# Design review: an antibody Fv against a Nocardiaceae DUF3263 protein

The binder covers a patch of helix and loop on a DUF3263 domain-containing protein from Nocardiaceae. A tryptophan, a phenylalanine and a tyrosine give this surface an aromatic character, with arginines and acidic residues alongside.

Target sequence, possibly one domain of the protein: MTPNERSILEFAERWHRFDGGDEYILPTFGITPAVFYQRVLRLLIVGNSNGMDMPTCELLRQLCYRKLALLRPERTPINGALKLPASPPECA

Starting Fv: VH: QITLKESGPTLVKPTQTLTLTCTFSGFSLSTGPFLLSWIRQPPGKALEWLASIFAKGGTLYNPSLKSRLTVTKDTSKNQVVLTMTNMDPVDTATYYCARLDPHGFDYWGQGTLVTVSS VL: DIQMTQSPSSLSTSVGDRVTITCRASQDIRKFLAWYQQKPGKAPKLLIYDASKLQSGVASRFSGSGSGTDFTFTISSLQPEDVATYFCQQNYKLPLTFGQGTKLEIK

Co-folded model of the target and the binder:
């Protein structure tokens, strides 16, 4: 996991309790909230938890699903239900 | 230099609406991942988080008080305003505005004591 | 809501002594705990975040440890200027909640 990817996960973990912190994503990372949440979700799918426990990883996954549905309303989840692992293997 | 200062009435009667203003300087809500927040402390008791506001006006409220609280901002004046309806003697407290970095509240105003009595 | 319980409620000790204050969360908050110092008539000051990380400009005699539900705040050698109330705060879930505080005095 790169330093940039670690920074993205750390921001997501700290801000999920504040509804994600969307307005600060672009100034902090130079990417849109949609791109940000796509990256967080991809990192969680491949099992990169950065030491987060299972409940926090699940909250972040659910936050990503909600945000991606709202920020990209024309987009449907890949494969209908967006079949992500129920529990990423690296979530402790 | 980062500063925050609360202003408003120090005495209100039961059932009245409290309006407090936080004036801040030395930072902008839009330049960092900060929220401006209201926290109160009844005499001799624990601090209680009331609300936080984002630079673009999104708000988070303590659910136990949500129906009584409104937080707004005036970016042209670097001000955030708390309105709390239906004040009761149990709401007597020192009211602080504070800057929330998601790690914690890193800068606080000096606080203003609001007494609610008939 | 996550309740934060501190122990002891007050403490009286001597300059140079090691001071230990504990904070217990009613549920697992991982490392998302902050410690504050509040002197009489003053606003709180952030000392420790993420359970163990020292805020910029804070003296190194202050430290914190713990994770999950049990946390400890330590002053390695008490100084006269450390007379204050100390309290913890969880940053894991809304509403953000604070401990009731520990009043520290010098004998």
């Amino acid at each position: 996991m790169t330093p940039n990817e670690r920074s993205i996960l750390e921001f997501a973990e700290r801000w999920h309790r504040f509804d994600g912190g969307d307005e600060y994503i672009l100034p902090t990372f130079g990417i849109t909230p949609a791109v940000f949440y796509q990256r967080v979700l991809r990192l969680l799918i491949v099992g990169n938890s950065n030491g987060m426990d299972m409940p926090t990883c699940e909250l972040l996954r659910q936050l990503c699903y909600r945000k991606l549905a709202l920020l990209r309303p024309e987009r449907t989840p890949i494969n209908g239900a967006l079949k992500l692992p129920a529990s990423p293997p690296e979530c402790a | 230099q980062i500063t925050l200062k609360e202003s408003g009435p120090t005495l209100v009667k039961p059932t009245q609406t409290l309006t407090l203003t936080c004036t801040f300087s030395g930072f902008s809500l839009s330049t960092g991942p900060f929220l401006l927040s209201w926290i109160r402390q009844p005499p001799g008791k624990a601090l209680e988080w009331l609300a936080s506001i984002f630079a673009k006006g999104g708000t988070l409220y303590n659910p136990s008080l949500k129906s009584r609280l409104t937080v707004t901002k005036d970016t042209s004046k670097n001000q955030v305003v708390l309105t709390m309806t239906n004040m009761d003697p149990v709401d007597t407290a020192t009211y602080y505005c504070a800057r929330l970095d998601p790690h914690g509240f890193d800068y606080w105003g000096q606080g203003t004591l609001v007494t609610v009595s008939s | 809501d996550i309740q934060m319980t501190q122990s002891p409620s007050s403490l009286s000790t001597s300059v140079g002594d090691r001071v230990t204050i504990t904070c217990r969360a009613s549920q697992d908050i991982r490392k998302f705990l902050a410690w504050y110092q509040q002197k009489p008539g003053k606003a709180p000051k952030l000392l420790i975040y993420d359970a163990s990380k020292l805020q910029s400009g804070v003296a190194s005699r202050f430290s914190g440890s713990g994770s999950g539900t049990d946390f400890t705040f330590t002053i390695s050698s008490l100084q006269p200027e450390d007379v204050a109330t100390y309290f913890c705060q969880q940053n894991y879930k809304l509403p953000l909640t604070f401990g009731q505080g520990t009043k520290l005095e010098i004998k």

All structures and effects on binding described here are computed, and none is measured. Numbering runs sequentially along each chain and follows no antibody scheme.

At the start, heavy-chain Pro33, Phe54 and their neighbours cover target Trp15, Phe18 and Tyr24. Light-chain Arg30 and Asp50 form salt bridges with target Glu13 and Arg14, respectively. Each round is compared with the baseline, the best design so far.

## Round 1: heavy-chain p.His103Tyr

With heavy-chain p.His103Tyr in CDR-H3, predicted binding is unchanged. Histidine lies against target Arg14 and hydrogen-bonds to it. Tyrosine keeps only the packing, and the pose shifts, so that bond appears dispensable. The baseline stays.

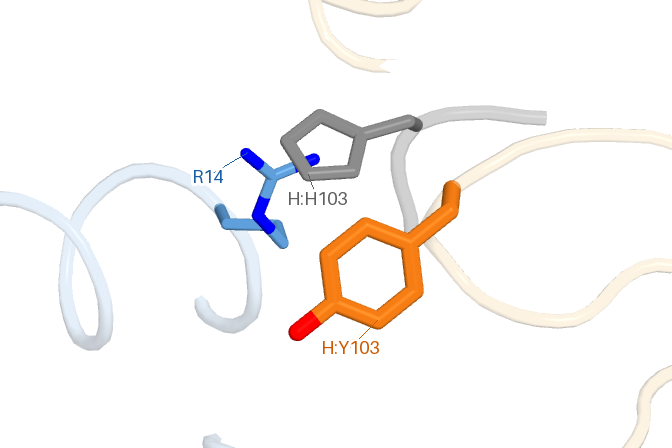
Heavy-chain p.His103Tyr beside target Arg14, with the old side chain gray, the new one orange and the target blue. Each close-up shows one of several predicted models, with close polar atoms joined by dashes; the discussion ignores those that don't recur across predictions.

## Round 2: heavy-chain p.Phe34Tyr

The CDR-H1 change heavy-chain p.Phe34Tyr leaves predicted binding about the same and is not kept. A backbone hydrogen bond to target Tyr24 fades to a marginal contact, and the added hydroxyl finds no steady partner on the target.

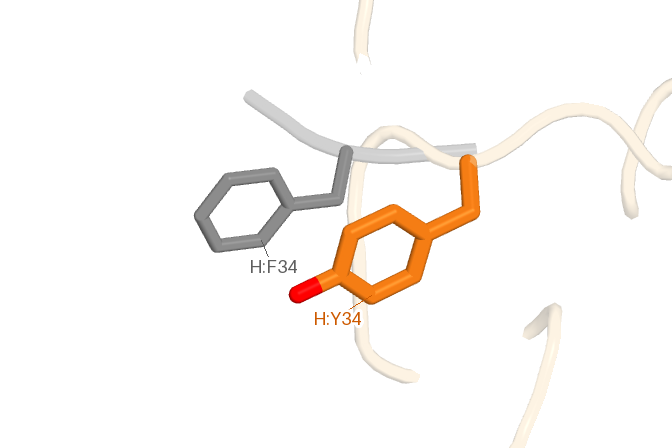
Heavy-chain p.Phe34Tyr, with no target residue near enough to draw.

## Round 3: heavy-chain p.Gly58Lys

The design with heavy-chain p.Gly58Lys is predicted to bind more tightly and becomes the baseline. Glycine at this CDR-H2 position makes no steady contact, whereas lysine reaches target Asp19 and forms a salt bridge. That pairing probably outweighs both the nearby positive charge of target Lys67 and the loss, in this model, of the bridge between light-chain Asp50 and target Arg14.

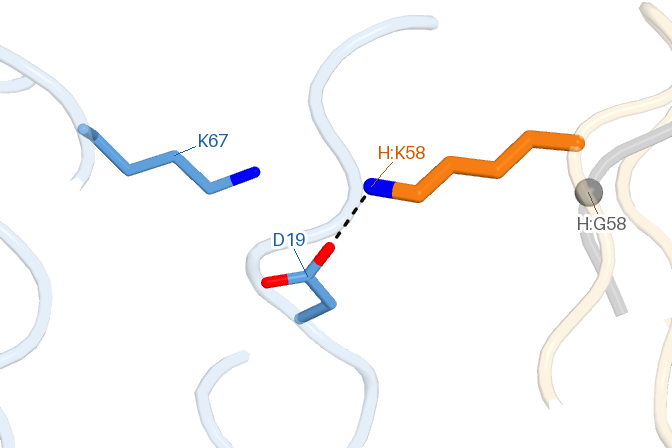
Heavy-chain p.Gly58Lys with target Asp19 and Lys67.

## Round 4: heavy-chain p.Pro33Tyr

Heavy-chain p.Pro33Tyr is predicted to impair binding and is dropped. The CDR-H1 proline rests against target Trp15 and Tyr24, but tyrosine retains only Tyr24. The compact proline ring seems to fit this aromatic pair better than a large side chain does.

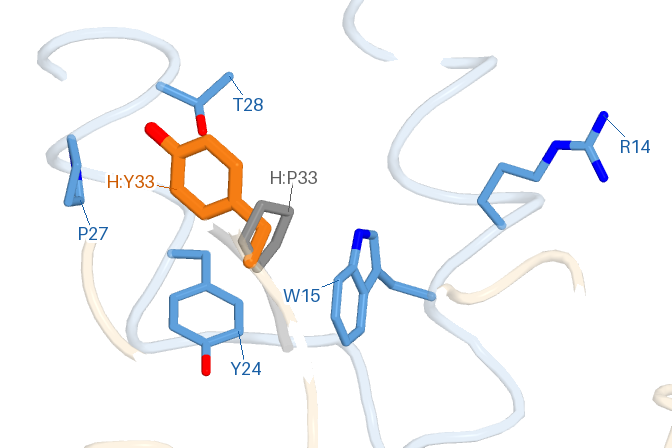
Heavy-chain p.Pro33Tyr among target Arg14, Trp15, Tyr24, Pro27 and Thr28.

## Round 5: heavy-chain p.Leu60Phe and p.His103Tyr

Together, heavy-chain p.Leu60Phe and p.His103Tyr are predicted to improve binding, and both enter the baseline. In CDR-H2, leucine contacts only target Phe18, while the broader phenylalanine also covers Asp19. Heavy-chain position 103 still lies against target Arg14. Backbone hydrogen bonds rearrange too: heavy-chain Gly32 and Pro102 gain them to target Tyr24 and Arg14, while heavy-chain Ala55 loses its own. Since p.His103Tyr alone is neutral in round 1, the phenylalanine is the likelier contributor, though this round does not isolate it.

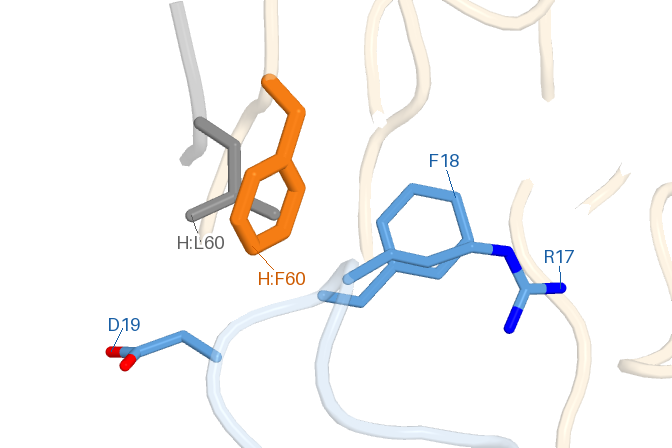
Heavy-chain p.Leu60Phe with target Arg17, Phe18 and Asp19.

## Round 6: light-chain p.Asp28Ser and p.Asp50Tyr

With light-chain p.Asp28Ser and p.Asp50Tyr, predicted binding is reduced. The CDR-L1 serine removes a negative charge near target Asp53, which should be favorable. However, the CDR-L2 tyrosine makes no steady contact and gives up the salt bridge to target Arg14, present again in this baseline. That loss plausibly dominates, and neither change is kept.

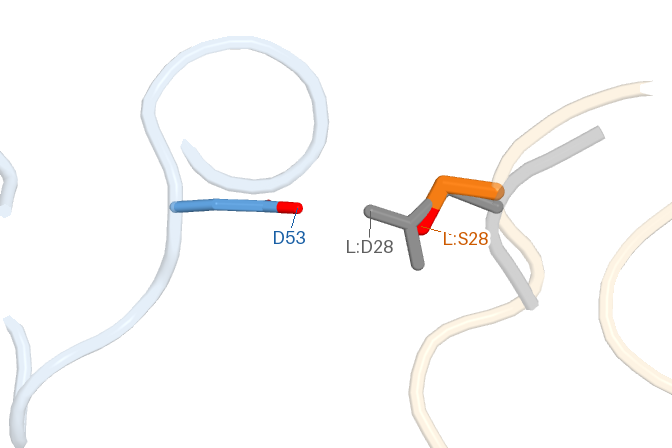
Light-chain p.Asp28Ser beside target Asp53.

## Round 7: heavy-chain p.Pro33Ile and light-chain p.Arg30Tyr

A design combining heavy-chain p.Pro33Ile and light-chain p.Arg30Tyr is predicted to bind much more weakly and is set aside. Isoleucine keeps target Tyr24 but loses Trp15. In CDR-L1, tyrosine merely rests on target Pro55, replacing arginine's salt bridge to Glu13, hydrogen bond to the Gly51 backbone and contact with Met52. Either change could account for the drop.

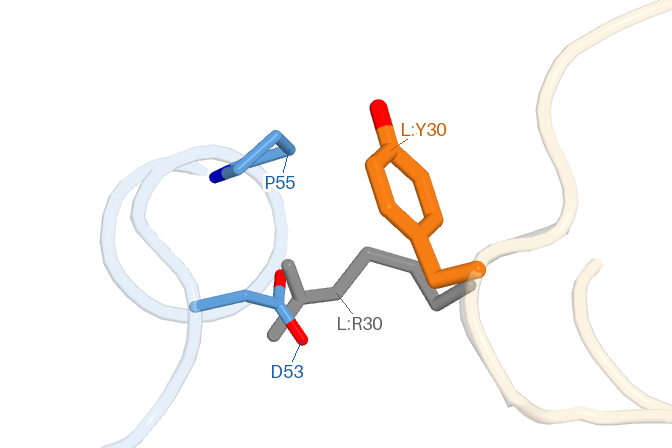
Light-chain p.Arg30Tyr near target Asp53 and Pro55, with the old binder laid onto the new pose.

## Round 8: heavy-chain p.Phe54Gln and light-chain p.Tyr92Gln

Heavy-chain p.Phe54Gln with light-chain p.Tyr92Gln leaves predicted binding essentially unchanged, so the baseline stands. The CDR-H2 glutamine loses target Trp15 and Phe18 but keeps Tyr24 and hydrogen-bonds to Glu23. The CDR-L3 glutamine gives up hydrogen bonds to target His16 and Thr56 and only grazes the surface. New polar contacts may compensate, but they do not fully explain why so much loss is tolerated.

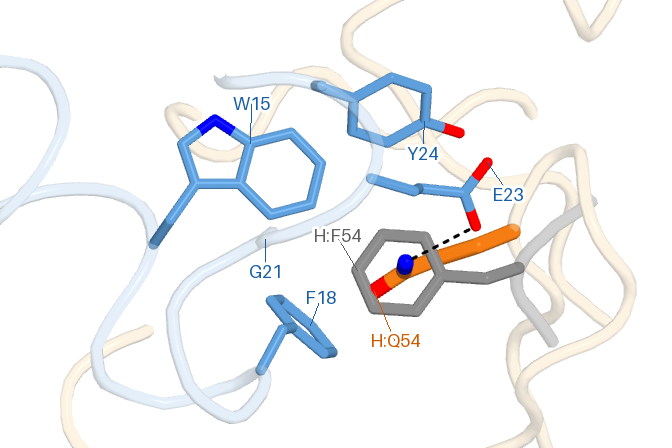
Heavy-chain p.Phe54Gln with target Trp15, Phe18, Gly21, Glu23 and Tyr24.

## Round 9: heavy-chain p.Pro33Glu

Heavy-chain p.Pro33Glu is predicted to impair binding severely and is discarded. Glutamate keeps target Tyr24 and adds a hydrogen bond to Thr28, yet loses Trp15, as tyrosine and isoleucine do. Drawing a carboxylate out of water into aromatic surroundings may add to the cost.

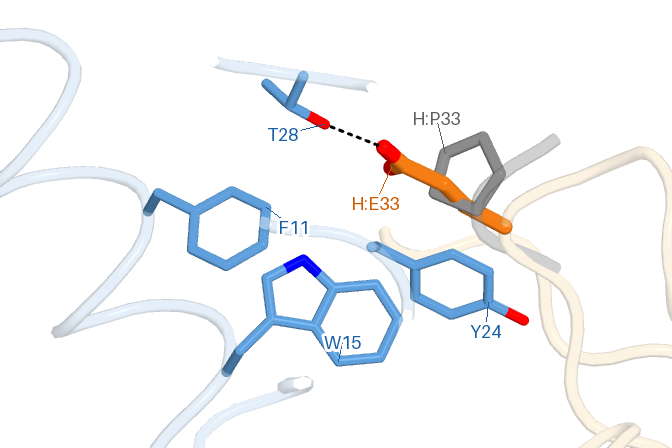
Heavy-chain p.Pro33Glu among target Phe11, Trp15, Tyr24 and Thr28.

## Round 10: heavy-chain p.Phe34Arg and light-chain p.Asp50Ser

After heavy-chain p.Phe34Arg and light-chain p.Asp50Ser, predicted binding is sharply reduced, and the pair is dropped. The arginine makes a backbone hydrogen bond to target Tyr24, which phenylalanine only brushes in this baseline. Serine cannot replace aspartate's salt bridge to target Arg14. This echoes round 6, although the arginine may carry its own penalty.

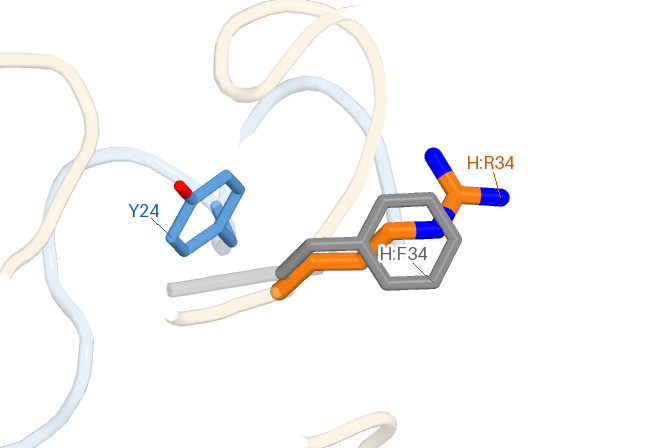
Heavy-chain p.Phe34Arg beside target Tyr24.

## Round 11: light-chain p.Phe32Trp and p.Ser52Thr

The variant with light-chain p.Phe32Trp and p.Ser52Thr is predicted to bind worse and is not retained. In CDR-L1, tryptophan preserves the packing against target Glu13 and Arg14 and adds a hydrogen bond to Glu13. Neither residue at the CDR-L2 position contacts the target steadily. Light-chain Tyr92 loses its packing against target His16, but the contacts offer no clear explanation.

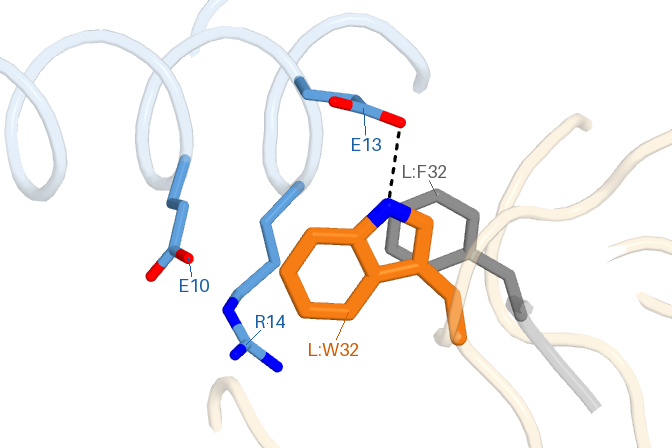
Light-chain p.Phe32Trp with target Glu10, Glu13 and Arg14.

## Round 12: heavy-chain p.Gly104Ala

Heavy-chain p.Gly104Ala makes no appreciable difference to predicted binding. Neither glycine nor alanine at this CDR-H3 position has a steady target contact, and the baseline keeps glycine.

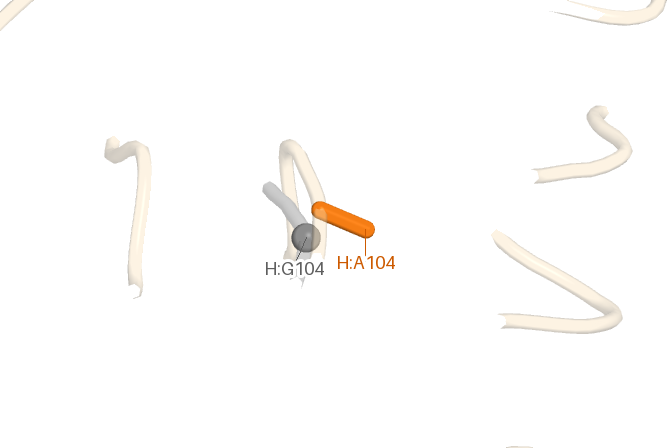
Heavy-chain p.Gly104Ala, with no target residue within drawing range.

## Round 13: heavy-chain p.Phe34Asp and p.Phe60Val

With heavy-chain p.Phe34Asp and p.Phe60Val, the Fv is predicted to bind far worse. Aspartate, like the phenylalanine it replaces, hardly meets target Tyr24. Valine loses both target Phe18 and Asp19, apparently being too short to reach them. That is the most visible loss, but an indirect effect of the aspartate on CDR-H1 remains possible. Both changes are dropped.

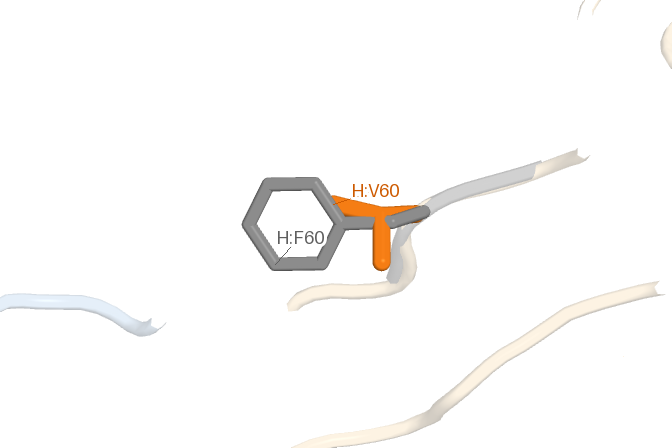
Heavy-chain p.Phe60Val, with the old binder laid onto the new pose and no target residue close enough to draw.

## Round 14: heavy-chain p.Lys58His and light-chain p.Asn91Tyr

Pairing heavy-chain p.Lys58His with light-chain p.Asn91Tyr greatly reduces predicted binding, so the baseline holds. Histidine, usually uncharged, touches target Asp19 without forming the salt bridge. The CDR-L3 tyrosine keeps the backbone hydrogen bond to target Arg17 but trades the side-chain bond for packing. Light-chain Arg30 also loses its bridge to target Glu13. Lost charge pairing is a likely cause, though the changes cannot be separated.

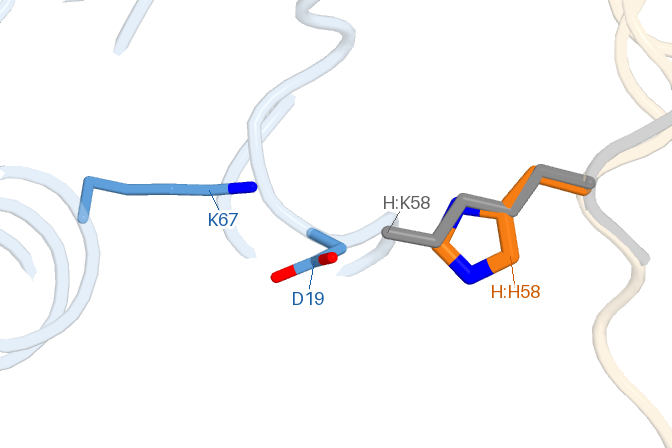
Heavy-chain p.Lys58His with target Asp19 and Lys67.

## Round 15: light-chain p.Lys93Tyr

With light-chain p.Lys93Tyr, predicted binding is improved, and the change joins the baseline. The CDR-L3 lysine only skims target His16, Arg17 and Leu59, whereas tyrosine settles against His16 and Leu59. Neighbouring light-chain Tyr92 gains packing and a hydrogen bond with target Glu13. A ring probably suits this histidine and leucine surface better than a flexible, charged chain.

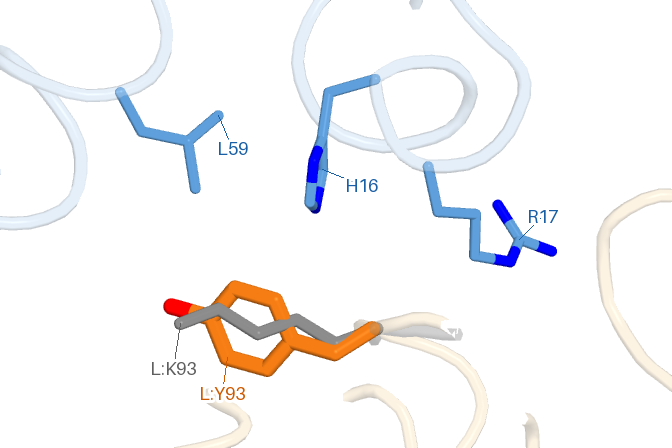
Light-chain p.Lys93Tyr with target His16, Arg17 and Leu59.

## Round 16: heavy-chain p.Phe54Tyr and light-chain p.Tyr93Phe

The design carrying heavy-chain p.Phe54Tyr and light-chain p.Tyr93Phe is predicted to bind about as well as the baseline, which stays. Both rings preserve their packing, and the new heavy-chain tyrosine hydrogen-bonds to the backbone of target Phe18 and Gly21. The hydroxyls seem to matter little, unless their effects cancel.

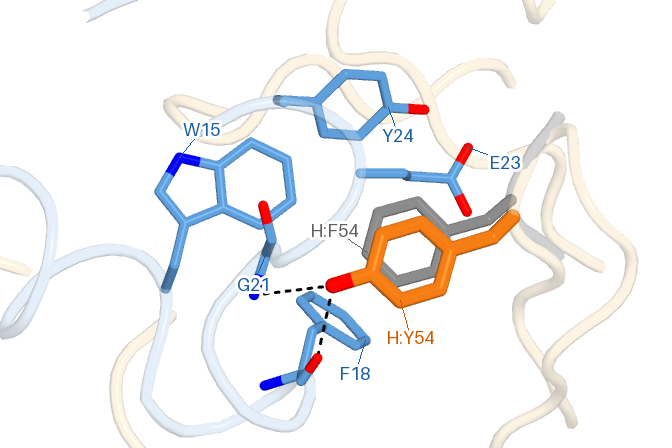
Heavy-chain p.Phe54Tyr with target Trp15, Phe18, Gly21, Glu23 and Tyr24.

## Round 17: heavy-chain p.Phe60Leu

Heavy-chain p.Phe60Leu is predicted to impair binding greatly and is not kept. Leucine still meets target Phe18 but no longer covers Asp19. This reversal isolates one change from round 5 and indicates that the phenylalanine matters, probably because its flat ring spans both loop residues.

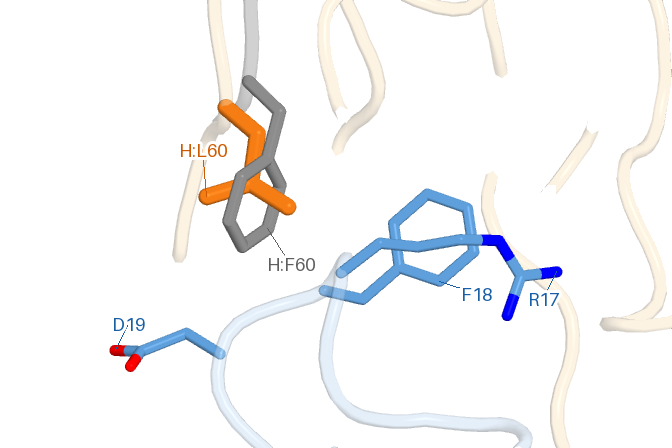
Heavy-chain p.Phe60Leu with target Arg17, Phe18 and Asp19.

## The resulting design

The best design carries heavy-chain p.Gly58Lys, p.Leu60Phe and p.His103Tyr, plus light-chain p.Lys93Tyr. It is predicted to bind much more tightly than the starting Fv, with a confidently modelled interface.

Final Fv: VH: QITLKESGPTLVKPTQTLTLTCTFSGFSLSTGPFLLSWIRQPPGKALEWLASIFAKGKTFYNPSLKSRLTVTKDTSKNQVVLTMTNMDPVDTATYYCARLDPYGFDYWGQGTLVTVSS VL: DIQMTQSPSSLSTSVGDRVTITCRASQDIRKFLAWYQQKPGKAPKLLIYDASKLQSGVASRFSGSGSGTDFTFTISSLQPEDVATYFCQQNYYLPLTFGQGTKLEIK

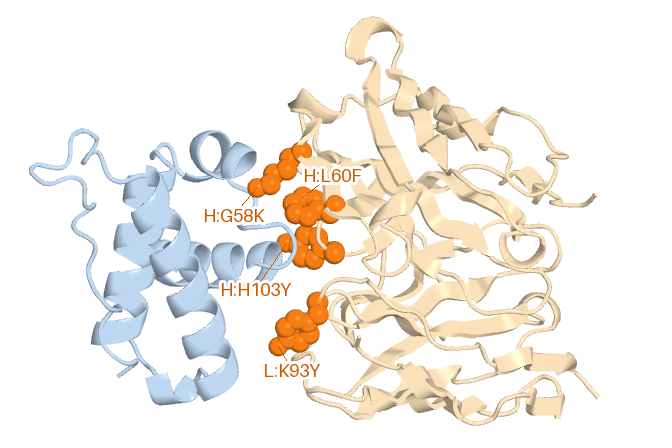
The final complex, with the target pale blue, the binder pale orange and side chains that differ from the start as orange spheres.

## What this target wants from a binder

The predictions favor four features, each supported by a single change. On the heavy chain, these are proline at position 33 against target Trp15 and Tyr24, lysine at 58 paired with target Asp19, and phenylalanine at 60 across target Phe18 and Asp19. On the light chain, an aromatic ring at 93 covers target His16 and Leu59.

Less directly, paired changes favor keeping light-chain Arg30, Asp50 and Asn91 as partners for target Glu13, Arg14 and Arg17, respectively. Heavy-chain positions 54, 103 and 104 and light-chain position 92 appear to tolerate the substitutions tried.

The predictions argue against bulky or acidic replacements for heavy-chain Pro33, smaller aliphatic residues in place of heavy-chain Phe60, and giving up salt bridges. Charged residues at heavy-chain position 34 and tryptophan at light-chain position 32 also warrant caution, although none is tested alone.